# Designing an antibody against a DUF2283 protein

The target is a DUF2283 domain-containing protein from an Actinomycetes bacterium. Its binding site spans strands and loops that mix hydrophobic side chains with charged ones, mostly acidic.

Target sequence: MSTFTLEPELGVAYFKFSESKIDRTVELNPDLNIDLDADGKPVGIEFLRSSPTVPFDRLRDEFAFKLSELDLIRRVLPTI

Starting antibody Fv: VH: EVQLVESGGGLVKPGGSLKLSCAASGFTFSSAVMSWVRQTPEKRLEWVAMIAAEGDKTYYPDSVKGRFTISRDNAKNTLYLQMSSLRSEDTAMYYCARYRPRLGLQYWGQGTLVTVSA VL: DIQMTQSPASQSASLGESVTITCLASQTIDDRLAWYQQKPGKSPQLLIYAANLLADGVPSRFSGSGSGTKFSFKISSLQAEDFVSYYCQQYGSIYLTFGGGTKLEIK

Predicted complex (target, then binder):
């Protein structure tokens, strides 16, 4: 189940895509990290600051994000 | 590998001041929310400070608010805790820790001991 | 503040037995609960995050469950090294709070 957690007091947010444990974290750019499971599939995205730069093409092409997941990220991005 | 190394603890009299440091390596410090947590002689764990990655937002429990100041130097990968108006109940092992929204306090340092005694 | 009530404060058990430790939160924290192990003279070490997910390198005899306000931590088939202290901690708020701890002692 996908969930979105915003902690505006700390300037961070987390979008969870799966309940799997985190195997490793990729520091994609200064604005976000990607948590991956053991199969290399996305567990979630950690947004590290307001107004993050999100490379949607890389998320799709390098990390196999679904179009529906990318659309959800686009919808929440203005609130970050 | 991740390392958090605290320093600056020691013996201080009530009303005194100390500044703790925490040297960080093995992760991108400038993007990490950081925290100080203390453990009393009775083994109780207490959160004492939180700081946003850019250093612009800080938070404290009432027990230390106005007496403790968390700060960071992202160019030096170092977290600080300035303690003033120290009381005997501030005697504790002070740990530096990295906070993540998904995990809570993911990484902990080894601690530095602060003893407040007349 | 979100108060965490951890029980029991101490527990005796034998090698190979199972034990369960409980934490109650004063208000919902969803799944934002962590369990830490602390060996004597060492800092706390994360065992479980998000109520039920094992941190890296943690043996499968450790498990967690619960959501909302009631959480459980279980150790199956106790090993000698497990007779140390355990703490729960909520991060449903940026004002983090810990349970009072449980000291596990070999019988």
């Amino acid at each position: 189940m996908s969930t979105f957690t915003l902690e505006p007091e700390l300037g961070v947010a987390y979008f969870k895509f799966s309940e799997s444990k985190i195997d490793r974290t990729v520091e994609l750019n200064p604005d976000l990290n990607i948590d991956l499971d053991a199969d290399g599939k996305p567990v979630g995205i950690e947004f590290l600051r307001s107004s993050p730069t999100v490379p949607f093409d890389r998320l799709r092409d390098e990390f196999a994000f679904k179009l529906s997941e990318l659309d959800l990220i686009r919808r929440v991005l203005p609130t970050i | 590998e991740v390392q958090l190394v605290e320093s600056g603890g020691g013996l201080v009299k009530p009303g005194g001041s100390l500044k703790l440091s925490c040297a960080a390596s093995g992760f991108t410090f400038s993007s990490a929310v950081m925290s100080w947590v203390r453990q009393t002689p009775e083994k109780r764990l207490e959160w004492v400070a939180m700081i946003a990655a850019e250093g612009d937002k800080t938070y404290y429990p009432d027990s230390v608010k106005g007496r403790f100041t968390i700060s960071r130097d992202n160019a030096k990968n170092t977290l600080y805790l300035q303690m003033s108006s120290l009381r005997s109940e501030d005697t504790a092992m002070y740990y530096c820790a990295r906070y993540r929204p998904r995990l809570g306090l993911q990484y902990w340092g080894q601690g530095t001991l602060v003893t407040v005694s007349a | 503040d979100i108060q965490m009530t951890q029980s029991p404060a101490s527990q005796s058990a034998s090698l190979g037995e199972s034990v369960t430790i409980t934490c109650l939160a004063s208000q919902t924290i969803d799944d934002r609960l962590a369990w830490y192990q602390q060996k004597p003279g060492k800092s706390p070490q994360l065992l479980i995050y998000a109520a039920n997910l094992l941190a890296d390198g943690v043996p499968s005899r450790f498990s967690g469950s619960g959501s909302g306000t009631k959480f459980s931590f279980k150790i199956s088939s106790l090993q000698a090294e497990d007779f140390v202290s355990y703490y729960c901690q909520q991060y449903g708020s940026i004002y983090l709070t810990f349970g009072g701890g449980t000291k596990l002692e070999i019988k």

H: and L: mark the antibody's heavy and light chains, each numbered sequentially, and unprefixed residues are the target's. All structures and outcomes here are computed predictions, untested by experiment. Each round modifies the incumbent, the best design so far.

## Round 1: H:T28R/H:L103E

H:T28 hydrogen-bonds to E27, and H:L103 grazes I22. Is H:T28R/H:L103E predicted to hold the target more firmly than the starting design does?

Result: No, less firmly. H:R28 gains a salt bridge to E27 and a bond to the N29 backbone, but H:E103 finds no partner and H:Y49's light-chain counterpart, L:Y49, loses its bond to I22. Losses around I22 may outweigh the gains.

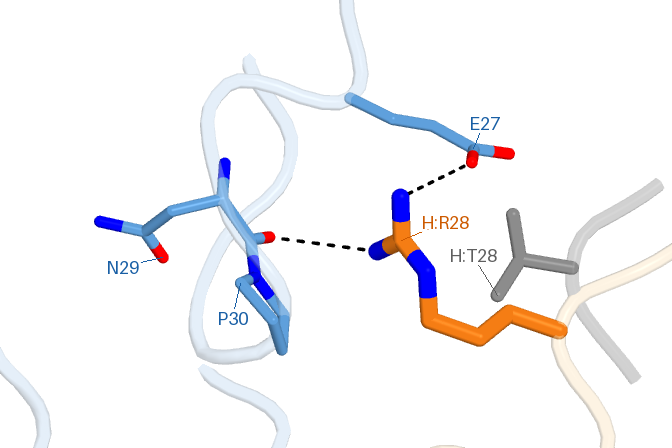
H:T28R, with the old side chain gray, the new one orange, and target residues E27, N29 and P30 blue. Throughout, dashed lines are the polar contacts of just the one model drawn; the text follows the consensus of the predictions, so the two can differ.

## Round 2: H:S31D/H:K57Y

H:S31 hydrogen-bonds to R49, and H:K57 to the P8 backbone. Can this variant out-bind the incumbent in the model?

Result: No, it falls far short. No reliable binding pose emerges, so contacts cannot explain the loss.

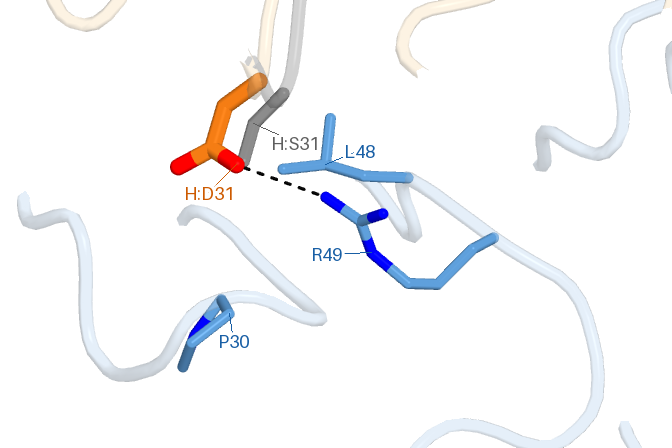
H:S31D beside P30, L48 and R49.

## Round 3: H:Y99N/L:L54Y

H:Y99 hydrogen-bonds to E7 and lies against E7 and L10, while the L:L54 backbone bonds to K21. Is the prediction stronger binder, weaker binder or no change?

Result: Much weaker binder. H:N99 makes no lasting contact, L:Y54 only brushes K21, and H:V33 and H:A52 lose L10. Removing the ring may loosen the cluster around L10, though neither substitution is tested alone.

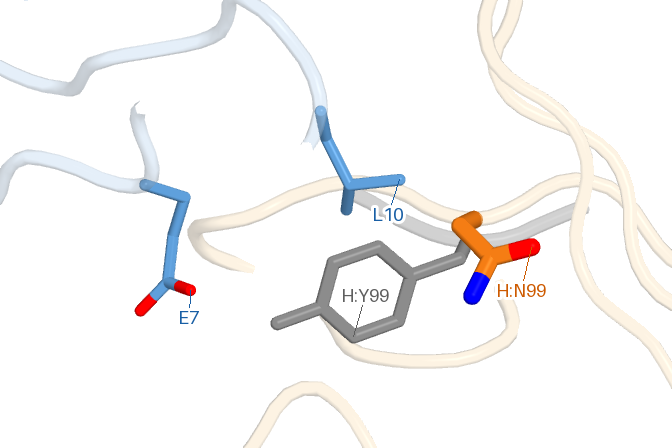
H:Y99N beside E7 and L10.

## Round 4: H:R100K

H:R100, in CDR-H3, forms salt bridges with D35 and E46. Does lysine leave the target more firmly bound in the model?

Result: No, far less firmly. Both bridges persist, so charge alone does not explain it. Arginine's broad guanidinium group probably spans the two acids better than lysine's single amine.

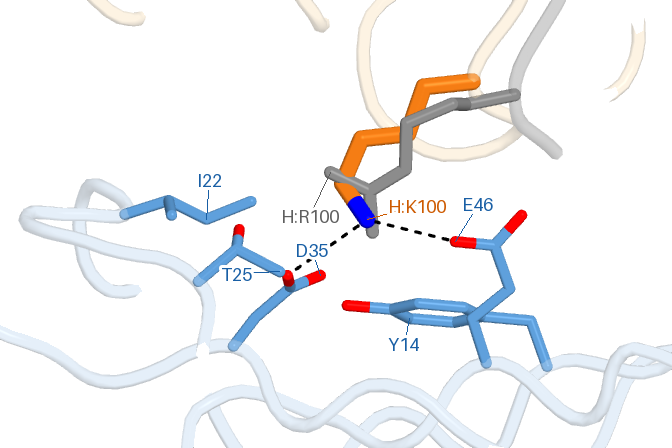
H:R100K beside T25, D35 and E46.

## Round 5: H:R102D/L:I94V

H:R102 lies against Y14 and the like-charged K16, and pairs with E19. L:I94 contacts E9 and L10. Is this variant expected to out-bind the incumbent?

Result: No, it falls far short, and its pose is uncertain. Aspartate may be repelled by E19 and D35, but the valine could also contribute.

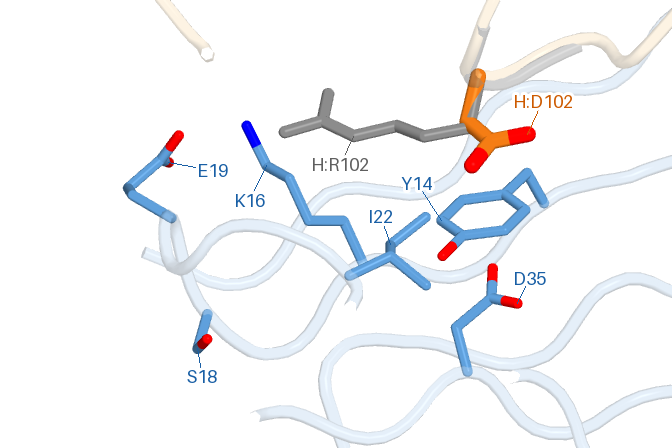
H:R102D laid onto the earlier design's pose, near Y14, K16, E19 and D35.

## Round 6: H:P101L/H:R102S

In CDR-H3, H:P101 touches V12, while H:R102 meets Y14, K16 and E19. Which prediction fits: stronger binder, weaker binder or no change?

Result: Stronger binder, and both substitutions are kept. H:L101 covers V12, A13 and Y14, and H:S102 retains Y14, although H:Y99 loses its bond to E7. Wider hydrophobic contact and relief from K16 repulsion may both help.

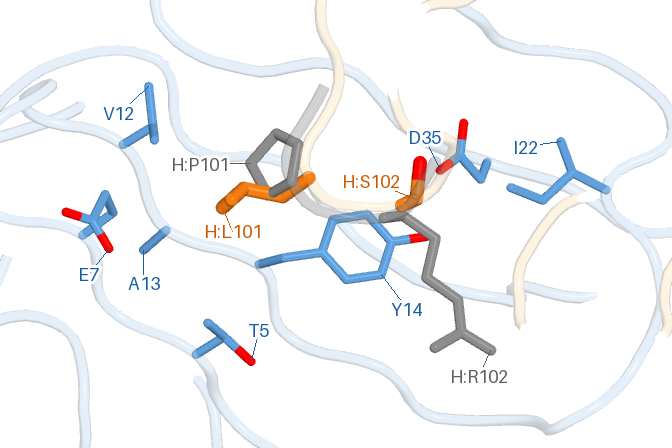
H:P101L/H:R102S beside V12, A13 and Y14.

## Round 7: L:D31Y

L:D31 now forms a salt bridge with K16 but sits near the acidic E19. Is tyrosine predicted to hold the target more firmly?

Result: No, about as firmly, so the incumbent stays. L:Y31 has no stable contact. Losing an attraction and a repulsion together may cancel out.

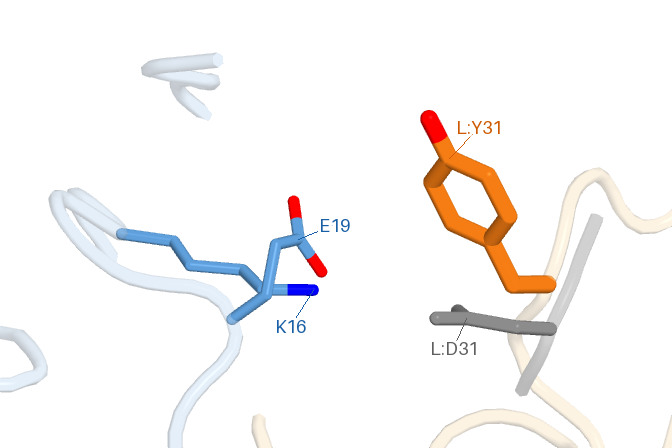
L:D31Y with K16 and E19.

## Round 8: H:S102T/H:L103Y

H:S102 rests on Y14, and H:L103 on I22. Can the variant with larger side chains out-bind the incumbent in the model?

Result: No, it falls short. Both positions keep their partners, while H:S31 gains contacts and CDR-H2 loses some. The extra bulk may shift the antibody unfavorably.

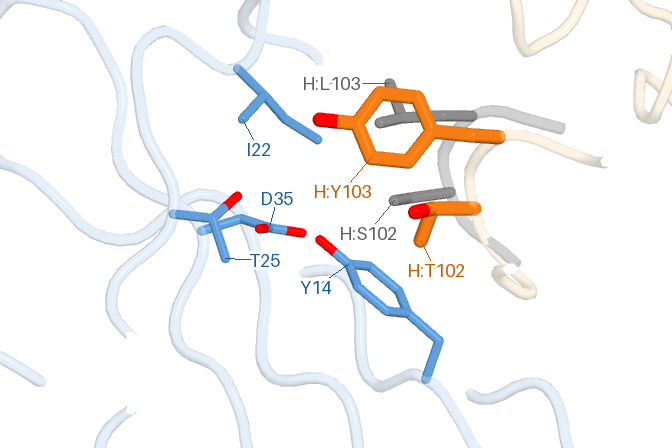
H:S102T/H:L103Y beside Y14 and I22.

## Round 9: H:K57H

H:K57, in CDR-H2, now lies along E9, L10 and G11. Is the computed outcome for histidine stronger binder, weaker binder or no change?

Result: Essentially no change, and lysine stays. Histidine touches the same residues, suggesting that a full positive charge is unnecessary here.

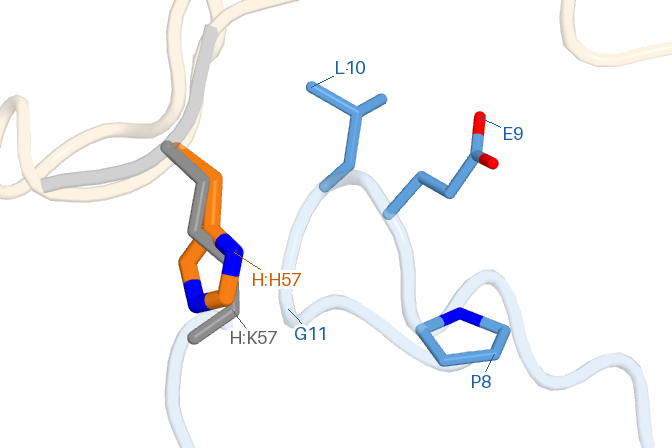
H:K57H beside E9, L10 and G11.

## Round 10: H:R100K/L:D31N

H:R100 bridges D35 and E46 and hydrogen-bonds to T25, while L:D31 pairs with K16. Is this variant expected to bind more firmly?

Result: No, less firmly. H:K100 keeps T25 and D35 but loses the E46 salt bridge, and L:N31 only skims K16. Rounds 4 and 7 make lysine the likelier cause.

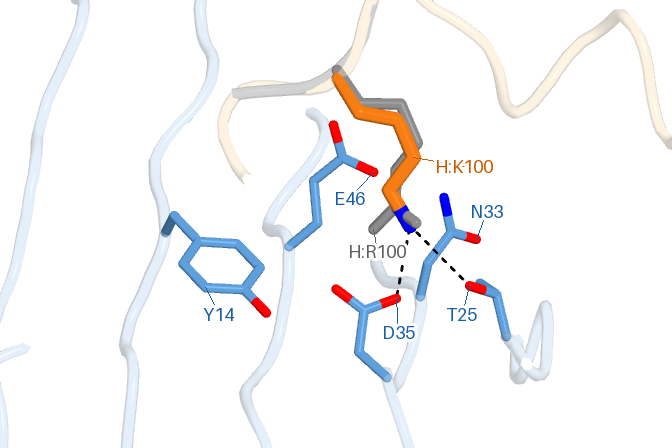
H:R100K beside T25, N33, D35 and E46.

## Round 11: H:R100H

H:R100 links T25, D35 and E46 on the target's strands. Can a histidine variant beat the incumbent's predicted binding?

Result: No, it falls far short. H:H100 touches Y14 and E46 and hydrogen-bonds to D35, but both salt bridges disappear. Shorter and mostly neutral, histidine seems poorly suited to this acidic patch.

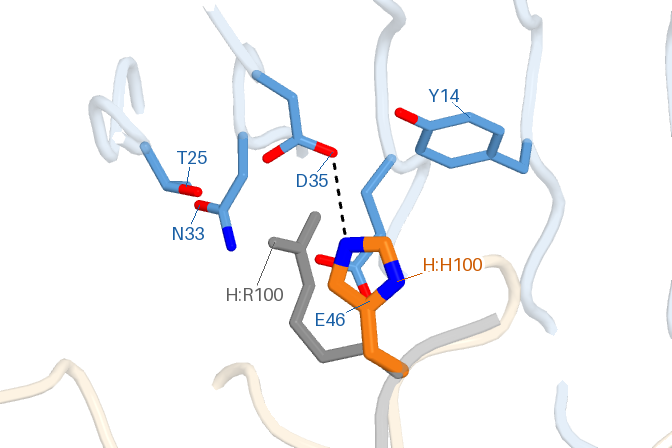
H:R100H beside Y14, D35 and E46.

## Round 12: H:G55L

H:G55, in CDR-H2, has no consistent contact with the target. Where does the prediction put leucine: stronger binder, weaker binder or no change?

Result: Stronger binder, and the new incumbent. H:L55 also lacks a steady partner. Elsewhere, H:Y59 regains E9 and H:E54 loses its salt bridge with R49, among other shifts. The contacts give no clear explanation, though replacing glycine may stiffen the loop.

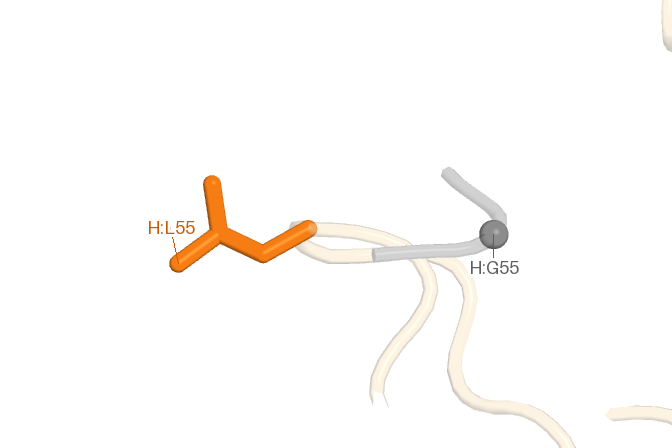
H:G55L, with the old binder laid onto the new pose and no target residue near enough to draw.

## Round 13: H:E54Y/L:L53K

H:E54 lies against R49 and hydrogen-bonds to S50, while L:L53 grazes E19, S20 and K21. Does this pair leave the target more firmly bound in the model?

Result: Yes, more firmly, and both are carried forward. H:Y54 rests on L48 and R49 and bonds to the P30 backbone. L:K53 makes a salt bridge with E19 and bonds to its backbone, and H:L55 now reaches L10 and G11. Aromatic packing and charge pairing plausibly both contribute.

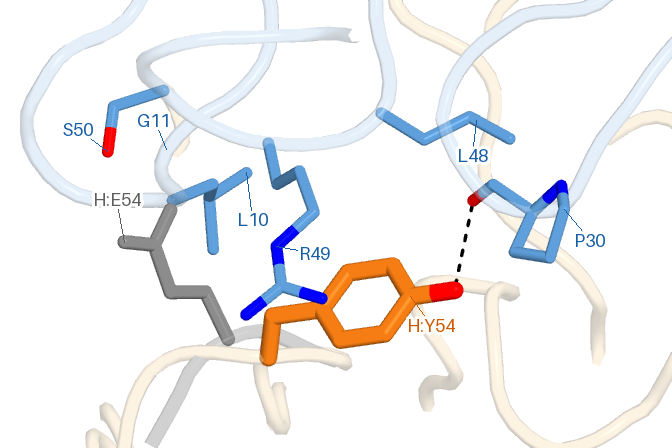
H:E54Y beside P30, L48, R49 and S50.

## Round 14: H:L55F/H:R100S

H:L55 covers L10 and G11, and H:R100 holds T25, D35 and E46. Is this variant predicted to out-bind the incumbent?

Result: No, it falls far short. H:F55 keeps leucine's partners, but H:S100 scarcely reaches E46. The lost arginine network is the probable cause.

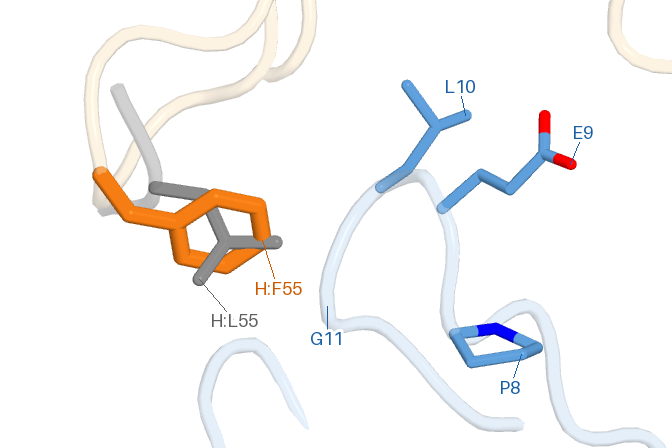
H:L55F beside L10 and G11.

## Round 15: H:F27Y/H:S102T

H:F27 brushes the target's E27, and H:S102 rests on Y14. Should we expect a stronger binder, a weaker binder or no change?

Result: No appreciable change is predicted, and neither is kept. Both contacts persist, suggesting room for these small additions.

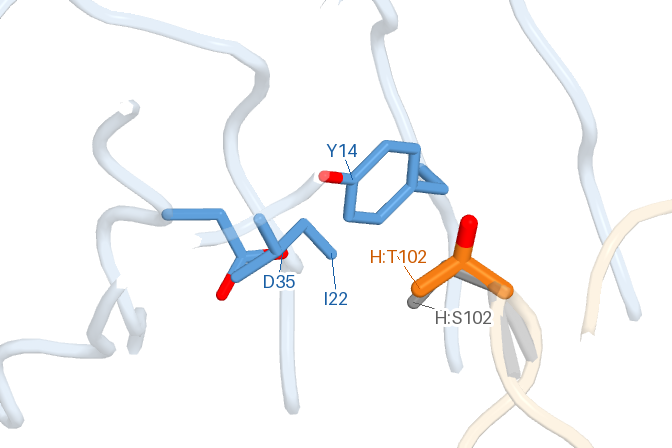
H:S102T beside Y14, I22 and D35.

## Round 16: H:R100G/L:A55E

H:R100 engages T25, D35 and E46, while L:A55 lightly touches K21. Is the target held more firmly in the modelled variant?

Result: No, far less firmly. The pose changes, leaving H:G100 grazing E9 and L:E55 without a partner. Losing the arginine probably removes an anchor that orients the antibody.

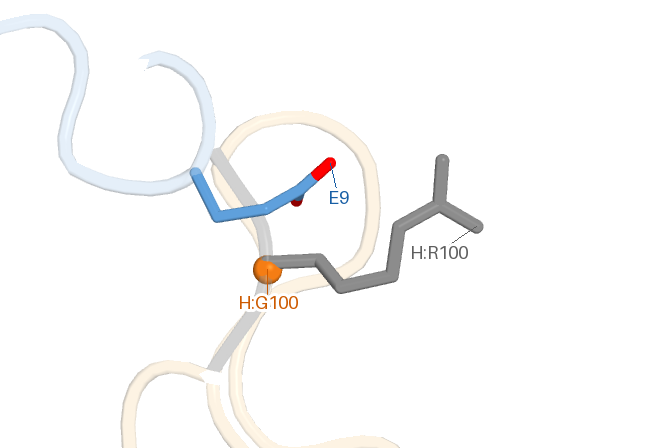
H:R100G near E9, with the old binder laid onto the new pose.

## Round 17: H:L101S/L:D31Q

H:L101 nestles against T5, E7, V12 and A13, and L:D31 pairs with K16. Can this variant out-bind the incumbent in the model?

Result: No, it falls far short. H:S101 hydrogen-bonds to E46 instead, L:Q31 loses K16, and H:Y54 and H:L55 shed contacts. Since round 7 tolerates losing the K16 bridge, leucine's missing packing is the likelier cause.

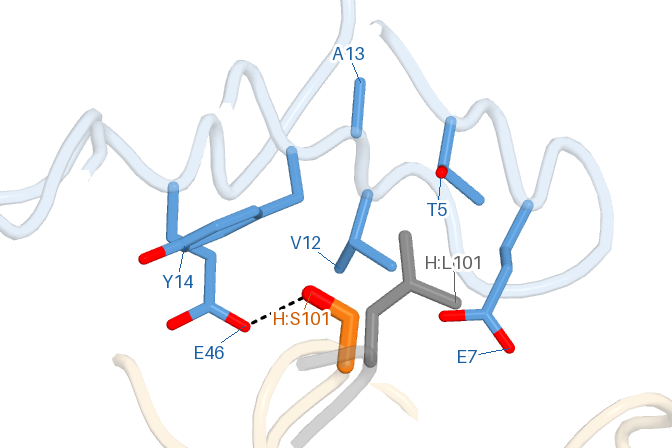
H:L101S beside T5, V12, A13 and E46.

## Round 18: H:K57G

H:K57 now only skims E9. Which bin does the prediction give glycine: stronger binder, weaker binder or no change?

Result: Little or no change, so the incumbent stays. H:G57 makes no lasting contact and H:Y59 loses a hydrogen bond to E9, suggesting that the lysine adds little.

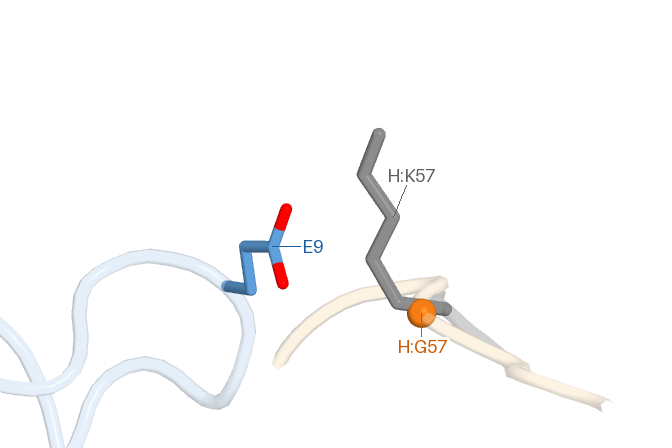
H:K57G near E9.

## What this target wants

The best design, from round 13, carries H:E54Y/H:G55L/H:P101L/H:R102S/L:L53K and is predicted to bind far better than the start.

Final sequence: VH: EVQLVESGGGLVKPGGSLKLSCAASGFTFSSAVMSWVRQTPEKRLEWVAMIAAYLDKTYYPDSVKGRFTISRDNAKNTLYLQMSSLRSEDTAMYYCARYRLSLGLQYWGQGTLVTVSA VL: DIQMTQSPASQSASLGESVTITCLASQTIDDRLAWYQQKPGKSPQLLIYAANKLADGVPSRFSGSGSGTKFSFKISSLQAEDFVSYYCQQYGSIYLTFGGGTKLEIK

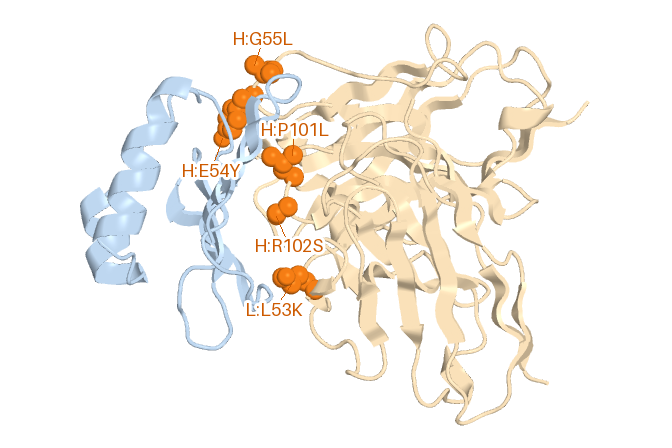
The final complex, with the target pale blue, the binder pale orange and the changed side chains as orange spheres.

Above all, the predictions favor arginine at H:100, facing T25, D35 and E46. Every variant replacing it fares worse, even with lysine. Next to it, they favor leucine at H:101 over V12 and A13, together with a small neutral residue at H:102 against Y14.

They also favor surrounding L10 with hydrophobic and aromatic side chains: H:V33, H:A52, H:L55, H:Y59, H:Y99 and L:I94. Tyrosine at H:54 against L48 and R49 and lysine at L:53 opposite E19 are favored as a pair. H:57 and L:31 tolerate some change.

The predictions argue against shrinking H:Y99 or H:L101 to small polar residues, placing acids at H:102 or H:103, and enlarging H:103, although each of these warnings rests on paired substitutions.